# Fitting a minibinder to a PadR domain, one side chain at a time

The surface our binder covered was built from helices on one side and a stretch of strands and loop on the other, with tyrosines set among charged side chains. It belonged to our target, the transcription regulator PadR N-terminal domain-containing protein. Every structure here was predicted, and every binding outcome was inferred from those structures, with nothing measured.

The target sequence: MLELAILGFLAENPLHGYQLRHRIEHLSGHTRPVSDGSLYPAINRLVSAGLLERRTEPGASAAQRHTLSLTKAGHRELLCRLRDAKGLDISDGTRFFTILAFLSHLPDIADQHAVLRRRLEFLEQPASFFYDGERGLGADDTDDPYRRGMLTIARATSRAEKAWLREVLA

The starting design, an 82-residue minibinder: SAALALFLDLADFQMQMLLGKIDFLKNGLHGGLSEEERQEKIAETTVLREQAIELFENAKARGSVTEEDFAKLFAVMEKFDQ

The binder's first helix supplied most of the interface. Its D9, L10 and F13 gathered around target Y40, its M17 lay among target G17, Y18, R21 and D36, and its K21 and F24 met target Y18. From the third helix, M77, F80 and D81 approached the area around target D36. Each candidate was compared with the best design up to that point, which I'll call the working design.

## H30E

The predicted binding outcome for H30E, with the starting design as the point of comparison, was a gain. In a binder loop, H30 had made no lasting contact with the target. Glutamate lay against target Y18 and hydrogen-bonded to it, while binder F24 picked up target Q19. A carboxylate is a good partner for a tyrosine hydroxyl, which plausibly explained the gain. This candidate became the working design.

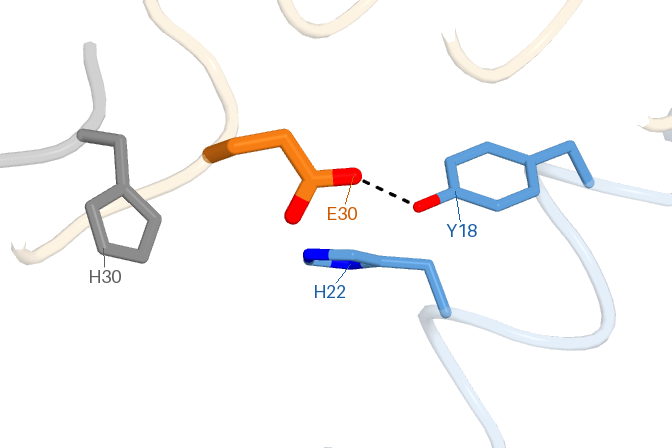
H30E near target Y18 and H22, with the old binder laid onto the new pose, the old side chain gray, the new one orange and target residues blue. Each close-up shows one of several predicted models, with close polar atoms joined by dashes; the discussion ignores those that don't recur across predictions.

## M17H

The M17H variant was predicted to bind the target far worse. Methionine had nestled among target G17, Y18, R21 and D36, but with histidine the binder could not be placed reliably, leaving no new contacts to read. Perhaps a short, polar ring was a poor substitute for a long, flexible, nonpolar chain. M17 stayed.

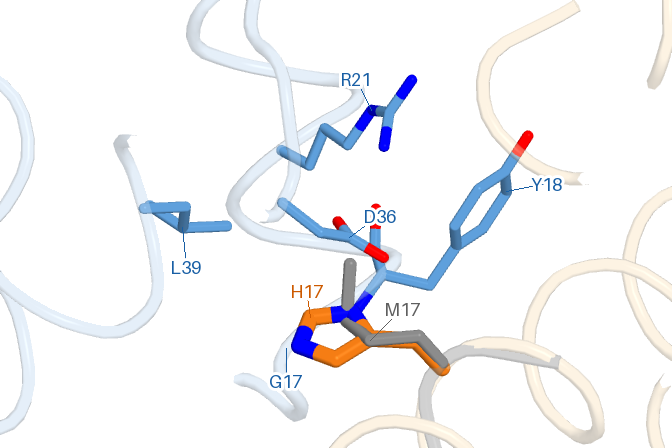
M17H laid onto the earlier design's pose, with target G17, Y18, R21, D36 and L39.

## F13H

With F13H, the modelled binder appeared to hold the target less tightly. On the first helix, phenylalanine had spanned target D36 and Y40. Histidine kept only Y40, and binder M77 also lost touch with target D36. The smaller, more polar ring probably filled that space less well, and F13 was retained.

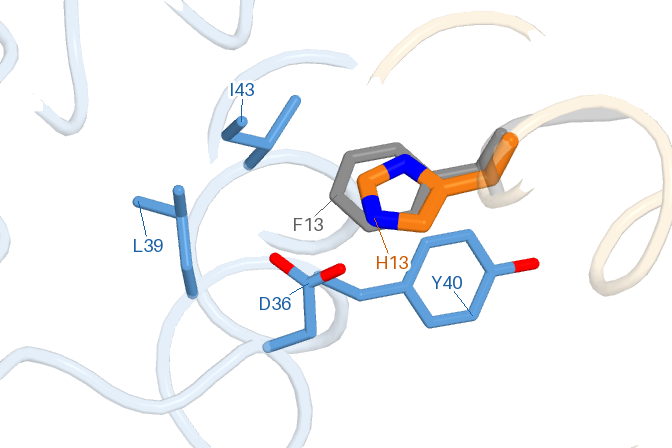
F13H beside target D36, L39, Y40 and I43.

## M17Y

The M17Y variant looked, in prediction, like a far worse binder than the working design. Methionine's seat between target Y18 and D36 gave way to a complex with no trustworthy arrangement. A rigid ring tipped with a hydroxyl may have been too bulky or too polar for the site. The mutation was dropped.

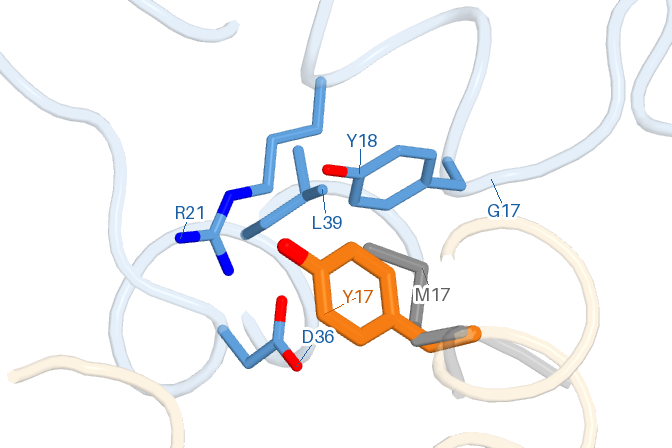
M17Y superimposed on the earlier design's pose, with target G17, Y18, R21, D36 and L39.

## L6V

The computed outcome for L6V, set against the working design, was a wash. Early in the first helix, leucine had only grazed target Y40, and valine did the same. Trading one nonpolar side chain for another at this edge seemed to matter little, so the working design was unchanged.

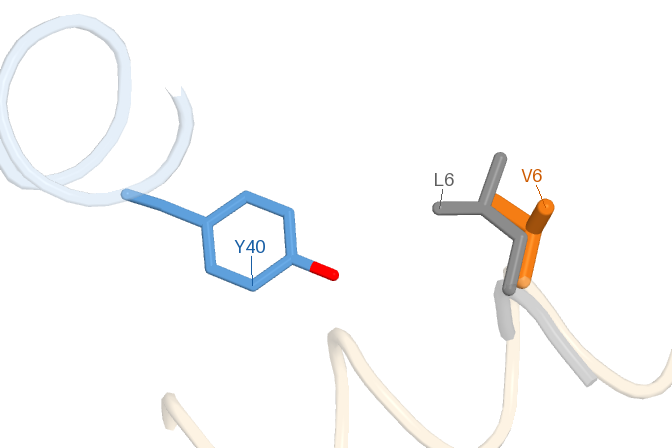
L6V near target Y40.

## D81I

The D81I variant was expected to bind far worse. Near the end of the third helix, aspartate had formed a salt bridge with target R21, touched S35 and hydrogen-bonded to the backbone of D36. With isoleucine, no dependable pose emerged. Although binder D81 sat close to the like charge of target D36, its polar bonds apparently outweighed that cost, and an isoleucine side chain could supply neither. D81 remained.

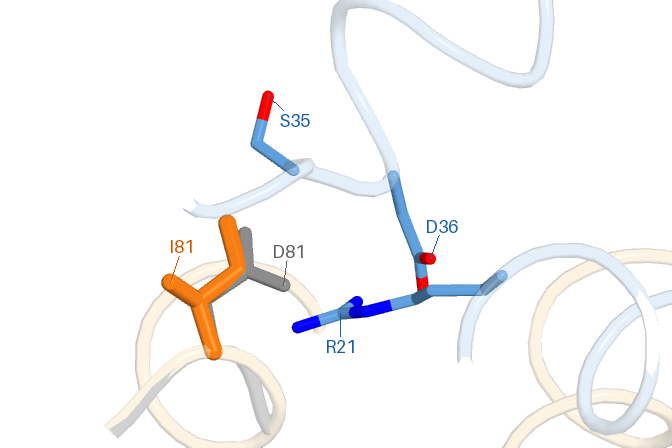
D81I laid onto the earlier design's pose, with target R21, S35 and D36.

## Q16D

With Q16D, the binder appeared to grip the target more tightly in the prediction. From the first helix, glutamine had hydrogen-bonded to the backbone of target Q64 and H66 and rested against R65 and H66. Aspartate kept all but the Q64 bond, and binder D9 gained a salt bridge with target R54. That bridge, or the added negative charge near target R65, may have accounted for the gain. Q16D was carried forward.

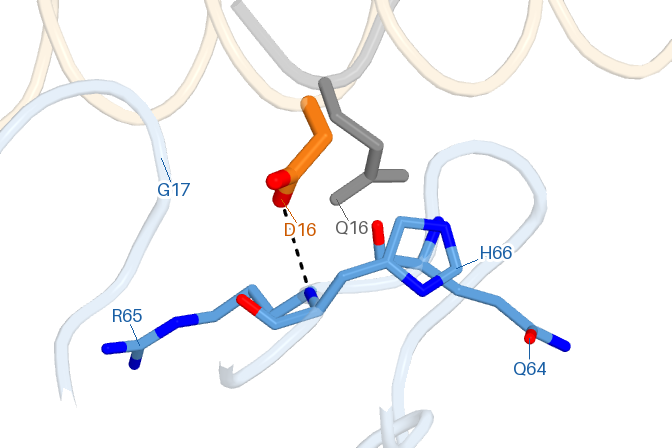
Q16D among target G17, Q64, R65 and H66.

## K21I

The modelled K21I variant looked like a much poorer binder than the working design. Both side chains leaned on target Y18 from the first helix, so the visible changes lay nearby: binder E30 lost its hydrogen bond to target Y18, and binder F24 lost target Q19. Lysine's long, charged chain may have helped position those neighbours in a way branched isoleucine could not. K21 was kept.

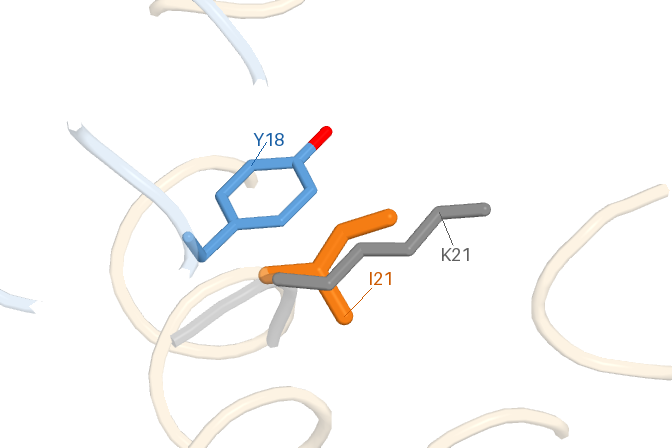
K21I beside target Y18.

## M77K

For M77K, the predicted result against the working design was a loss. Like methionine, lysine touched target D36 from the third helix, but it formed no salt bridge despite the opposite charge. Binder M15 gained contact with target A63, while binder D9 lost its bridge to target R54 and binder D81 its bond to the target D36 backbone. Those losses probably dominated, and the candidate was set aside.

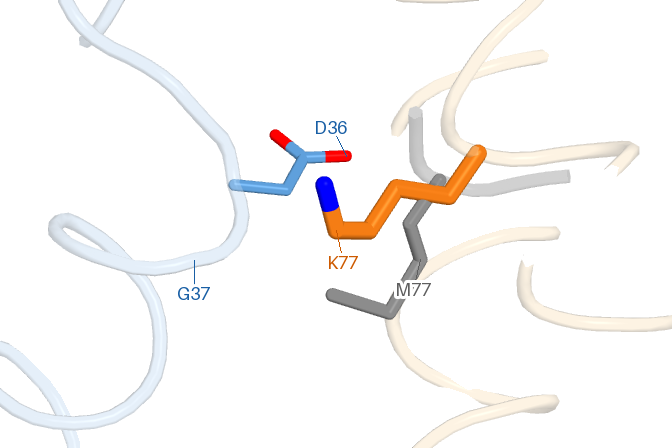
M77K next to target D36 and G37.

## L29E

The L29E variant was computed to bind about equally well. This loop leucine had just brushed target H22, and glutamate found no regular partner. Binder F24 lost target Q19 and binder E30 lost its hydrogen bond to target Y18. The same losses had accompanied K21I, so they alone could hardly explain that earlier drop. L29 stayed.

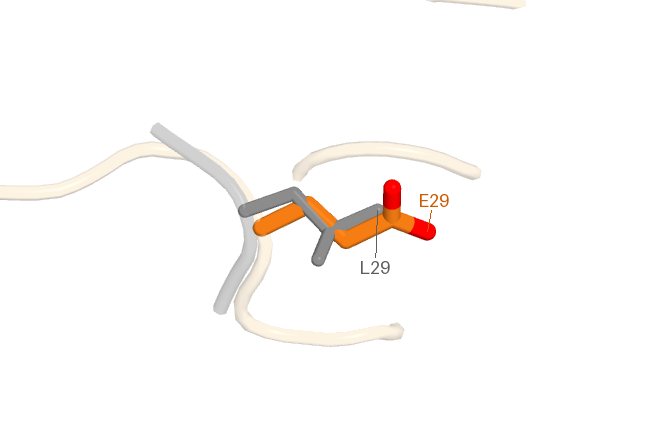
L29E, with no target residue close enough to be drawn.

## D9E

With D9E, predicted binding became less tight. On the first helix, aspartate had lain against target Y40, hydrogen-bonded to it and formed a salt bridge with target R54. Glutamate merely skimmed Y40. The charge was identical, so the extra methylene presumably carried the carboxylate out of position. The working design kept D9.

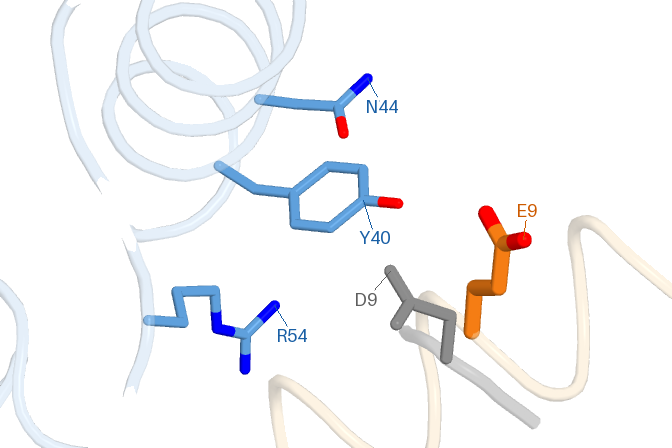
D9E with target Y40, N44 and R54.

## A43K

The A43K variant looked like neither a better nor a worse binder in the prediction. This position sat on the second helix, where neither alanine nor lysine made sustained contact with the target. The new charge apparently had nothing to engage, and it was not adopted.

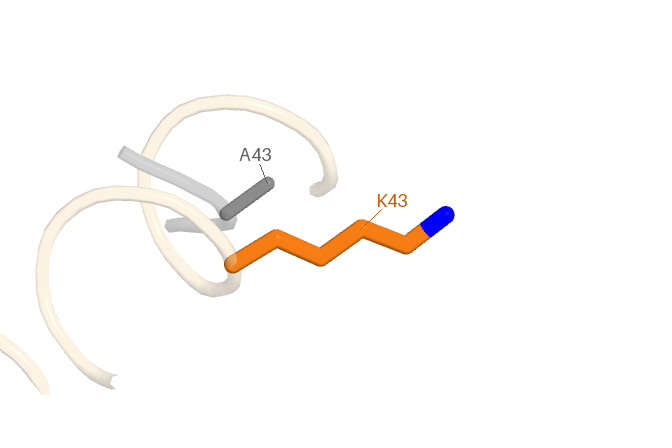
A43K, with no target residue near enough to show.

## D16A

The modelled outcome for D16A, relative to the working design, was a loss. Aspartate had contacted target R65 and H66 and hydrogen-bonded to the H66 backbone, whereas alanine made only glancing contact with target Q64. A methyl group cannot accept a hydrogen bond, as both glutamine and aspartate could, which likely explained the decline. D16 held its place.

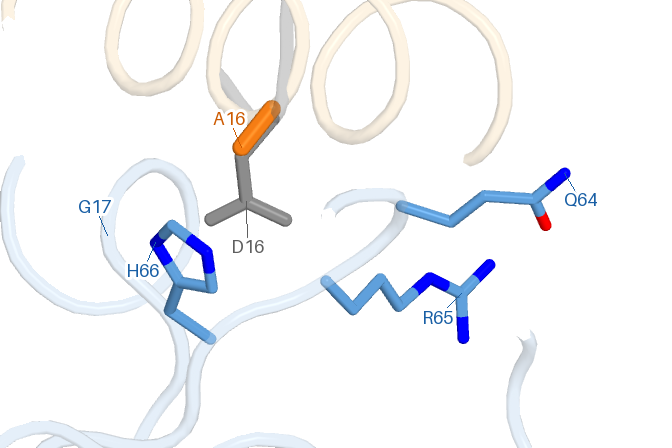
D16A among target G17, Q64, R65 and H66.

## L10Q

The L10Q variant was predicted to bind about as well as the working design. Glutamine rested against target Y40 from the first helix, just as leucine had. That contact seemed to tolerate a polar tip without profiting from it, and L10 remained.

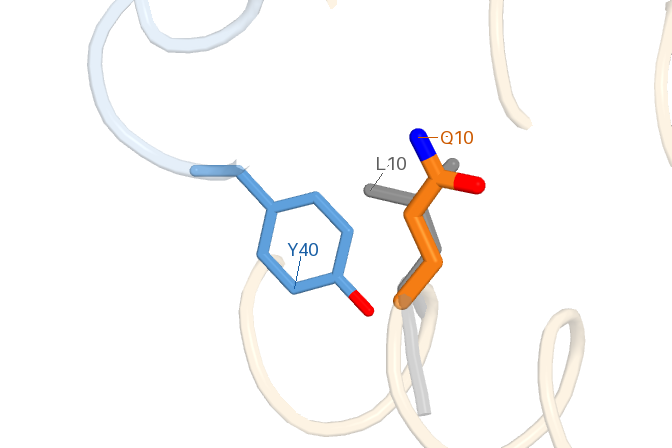
L10Q beside target Y40.

## M17F

With M17F, the binder was expected to hold on less tightly. Phenylalanine preserved methionine's contacts with target G17, Y18, R21 and D36. Binder F13 gained target L39, and binder D16 lost target R65. The site seemed to admit this nonpolar ring more readily than histidine or tyrosine, though perhaps with a poorer fit than flexible methionine, which stayed.

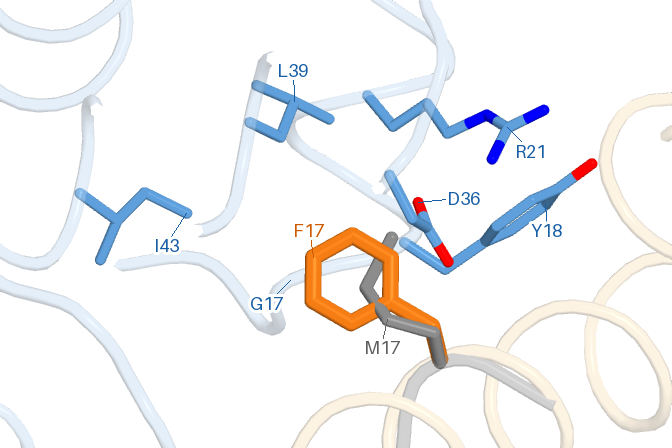
M17F surrounded by target G17, Y18, R21, D36, L39 and I43.

## L6E

The L6E variant looked, by computation, like a better binder than the working design. Glutamate only grazed target Y40, as leucine had, and binder D16 lost its contact with target R65, so the contacts did not explain the gain. Since valine had changed little here, a longer-range effect of the negative charge was one possibility. L6E joined the working design.

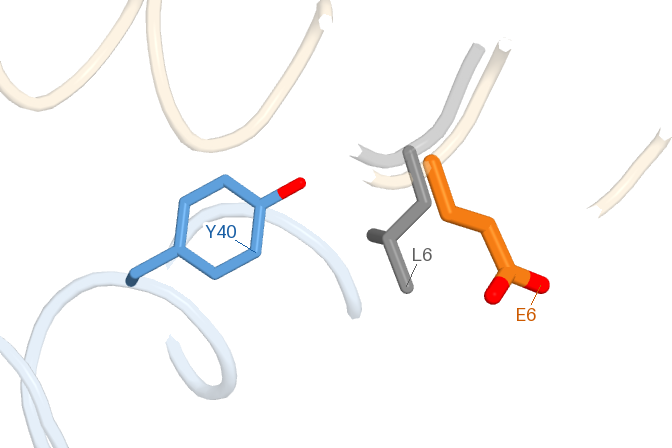
L6E near target Y40.

## M17L

The predicted outcome for M17L, compared with the working design, was a large loss. Leucine still met target G17 and Y18 but no longer reached R21 or D36. Binder F13 also left target D36, taking up L39 and I43. Nonpolar character alone was evidently insufficient, and the site probably favored methionine's unbranched reach. The mutation was not kept.

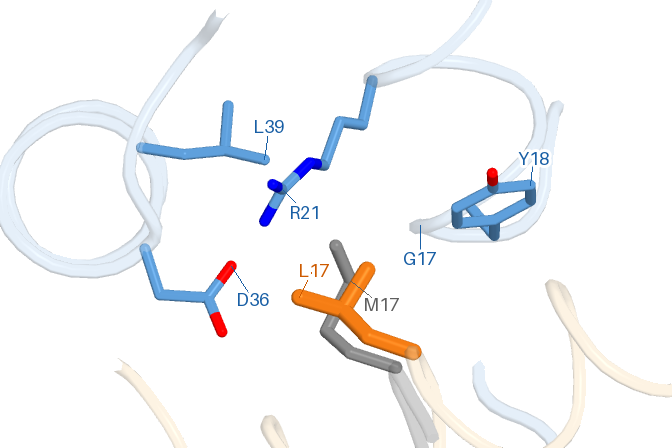
M17L with target G17, Y18, R21, D36 and L39.

## G20F

The G20F variant was computed to bind far worse. On the first helix, glycine had scarcely met target Y18. Phenylalanine pressed against target H16, Y18 and Q19, and binder D16 gained contact and a hydrogen bond with target H16. Yet binder D12, F24 and E30 lost their packing against target H66, Q19 and Y18, respectively. The ring may have wedged apart surfaces that had fitted closely, and G20 stayed.

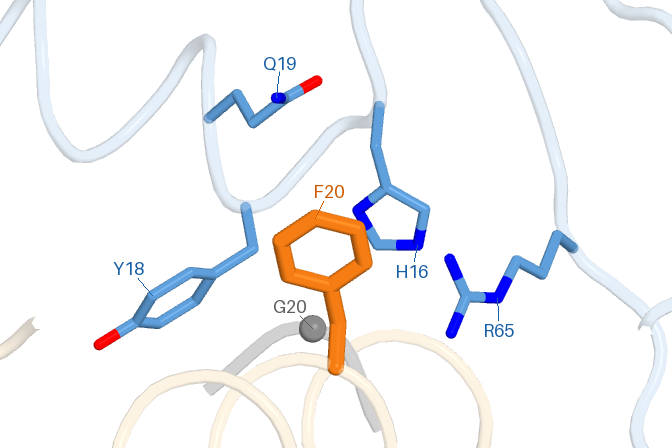
G20F among target H16, Y18, Q19 and R65.

## L6E+Q16D+H30E

The best design overall carried L6E+Q16D+H30E. It was predicted to bind far better than the start, and its interface was modelled with confidence.

Its sequence: SAALAEFLDLADFQMDMLLGKIDFLKNGLEGGLSEEERQEKIAETTVLREQAIELFENAKARGSVTEEDFAKLFAVMEKFDQ

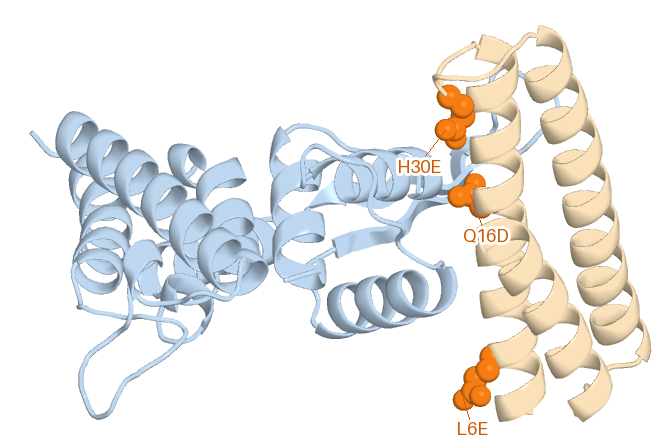
The whole final complex, with the target pale blue, the binder pale orange and the side chains of L6E+Q16D+H30E as orange spheres.

So what did this target want from a binder? At the centre, the predictions favored a well-fitted nonpolar patch: methionine at binder position 17, stretching from target Y18 to R21 and D36, phenylalanine at 13 between target D36 and Y40, and methionine over lysine at 77. Beside target Y18, they preferred tiny glycine at binder position 20 and lysine at 21.

Around that centre, they favored well-placed acidic side chains. Binder D9 paired with target Y40 and R54, D16 with the target H66 backbone, E30 with target Y18, and D81 with target R21, while binder E6 helped without a clear partner. Binder D12, Q14, L19, D23, F24 and F80 also lined the interface but were never varied, and positions 10, 29 and 43 tolerated the one substitution each received.

The predictions argued against rings or branching at binder position 17, bulk at 20, a smaller polar ring at 13, a longer acid at 9, and nonpolar replacements at 16, 21 or 81. Even exchanges that looked conservative, such as D9E and M17L, cost predicted affinity, so side-chain length and shape seemed to count as much as chemical class.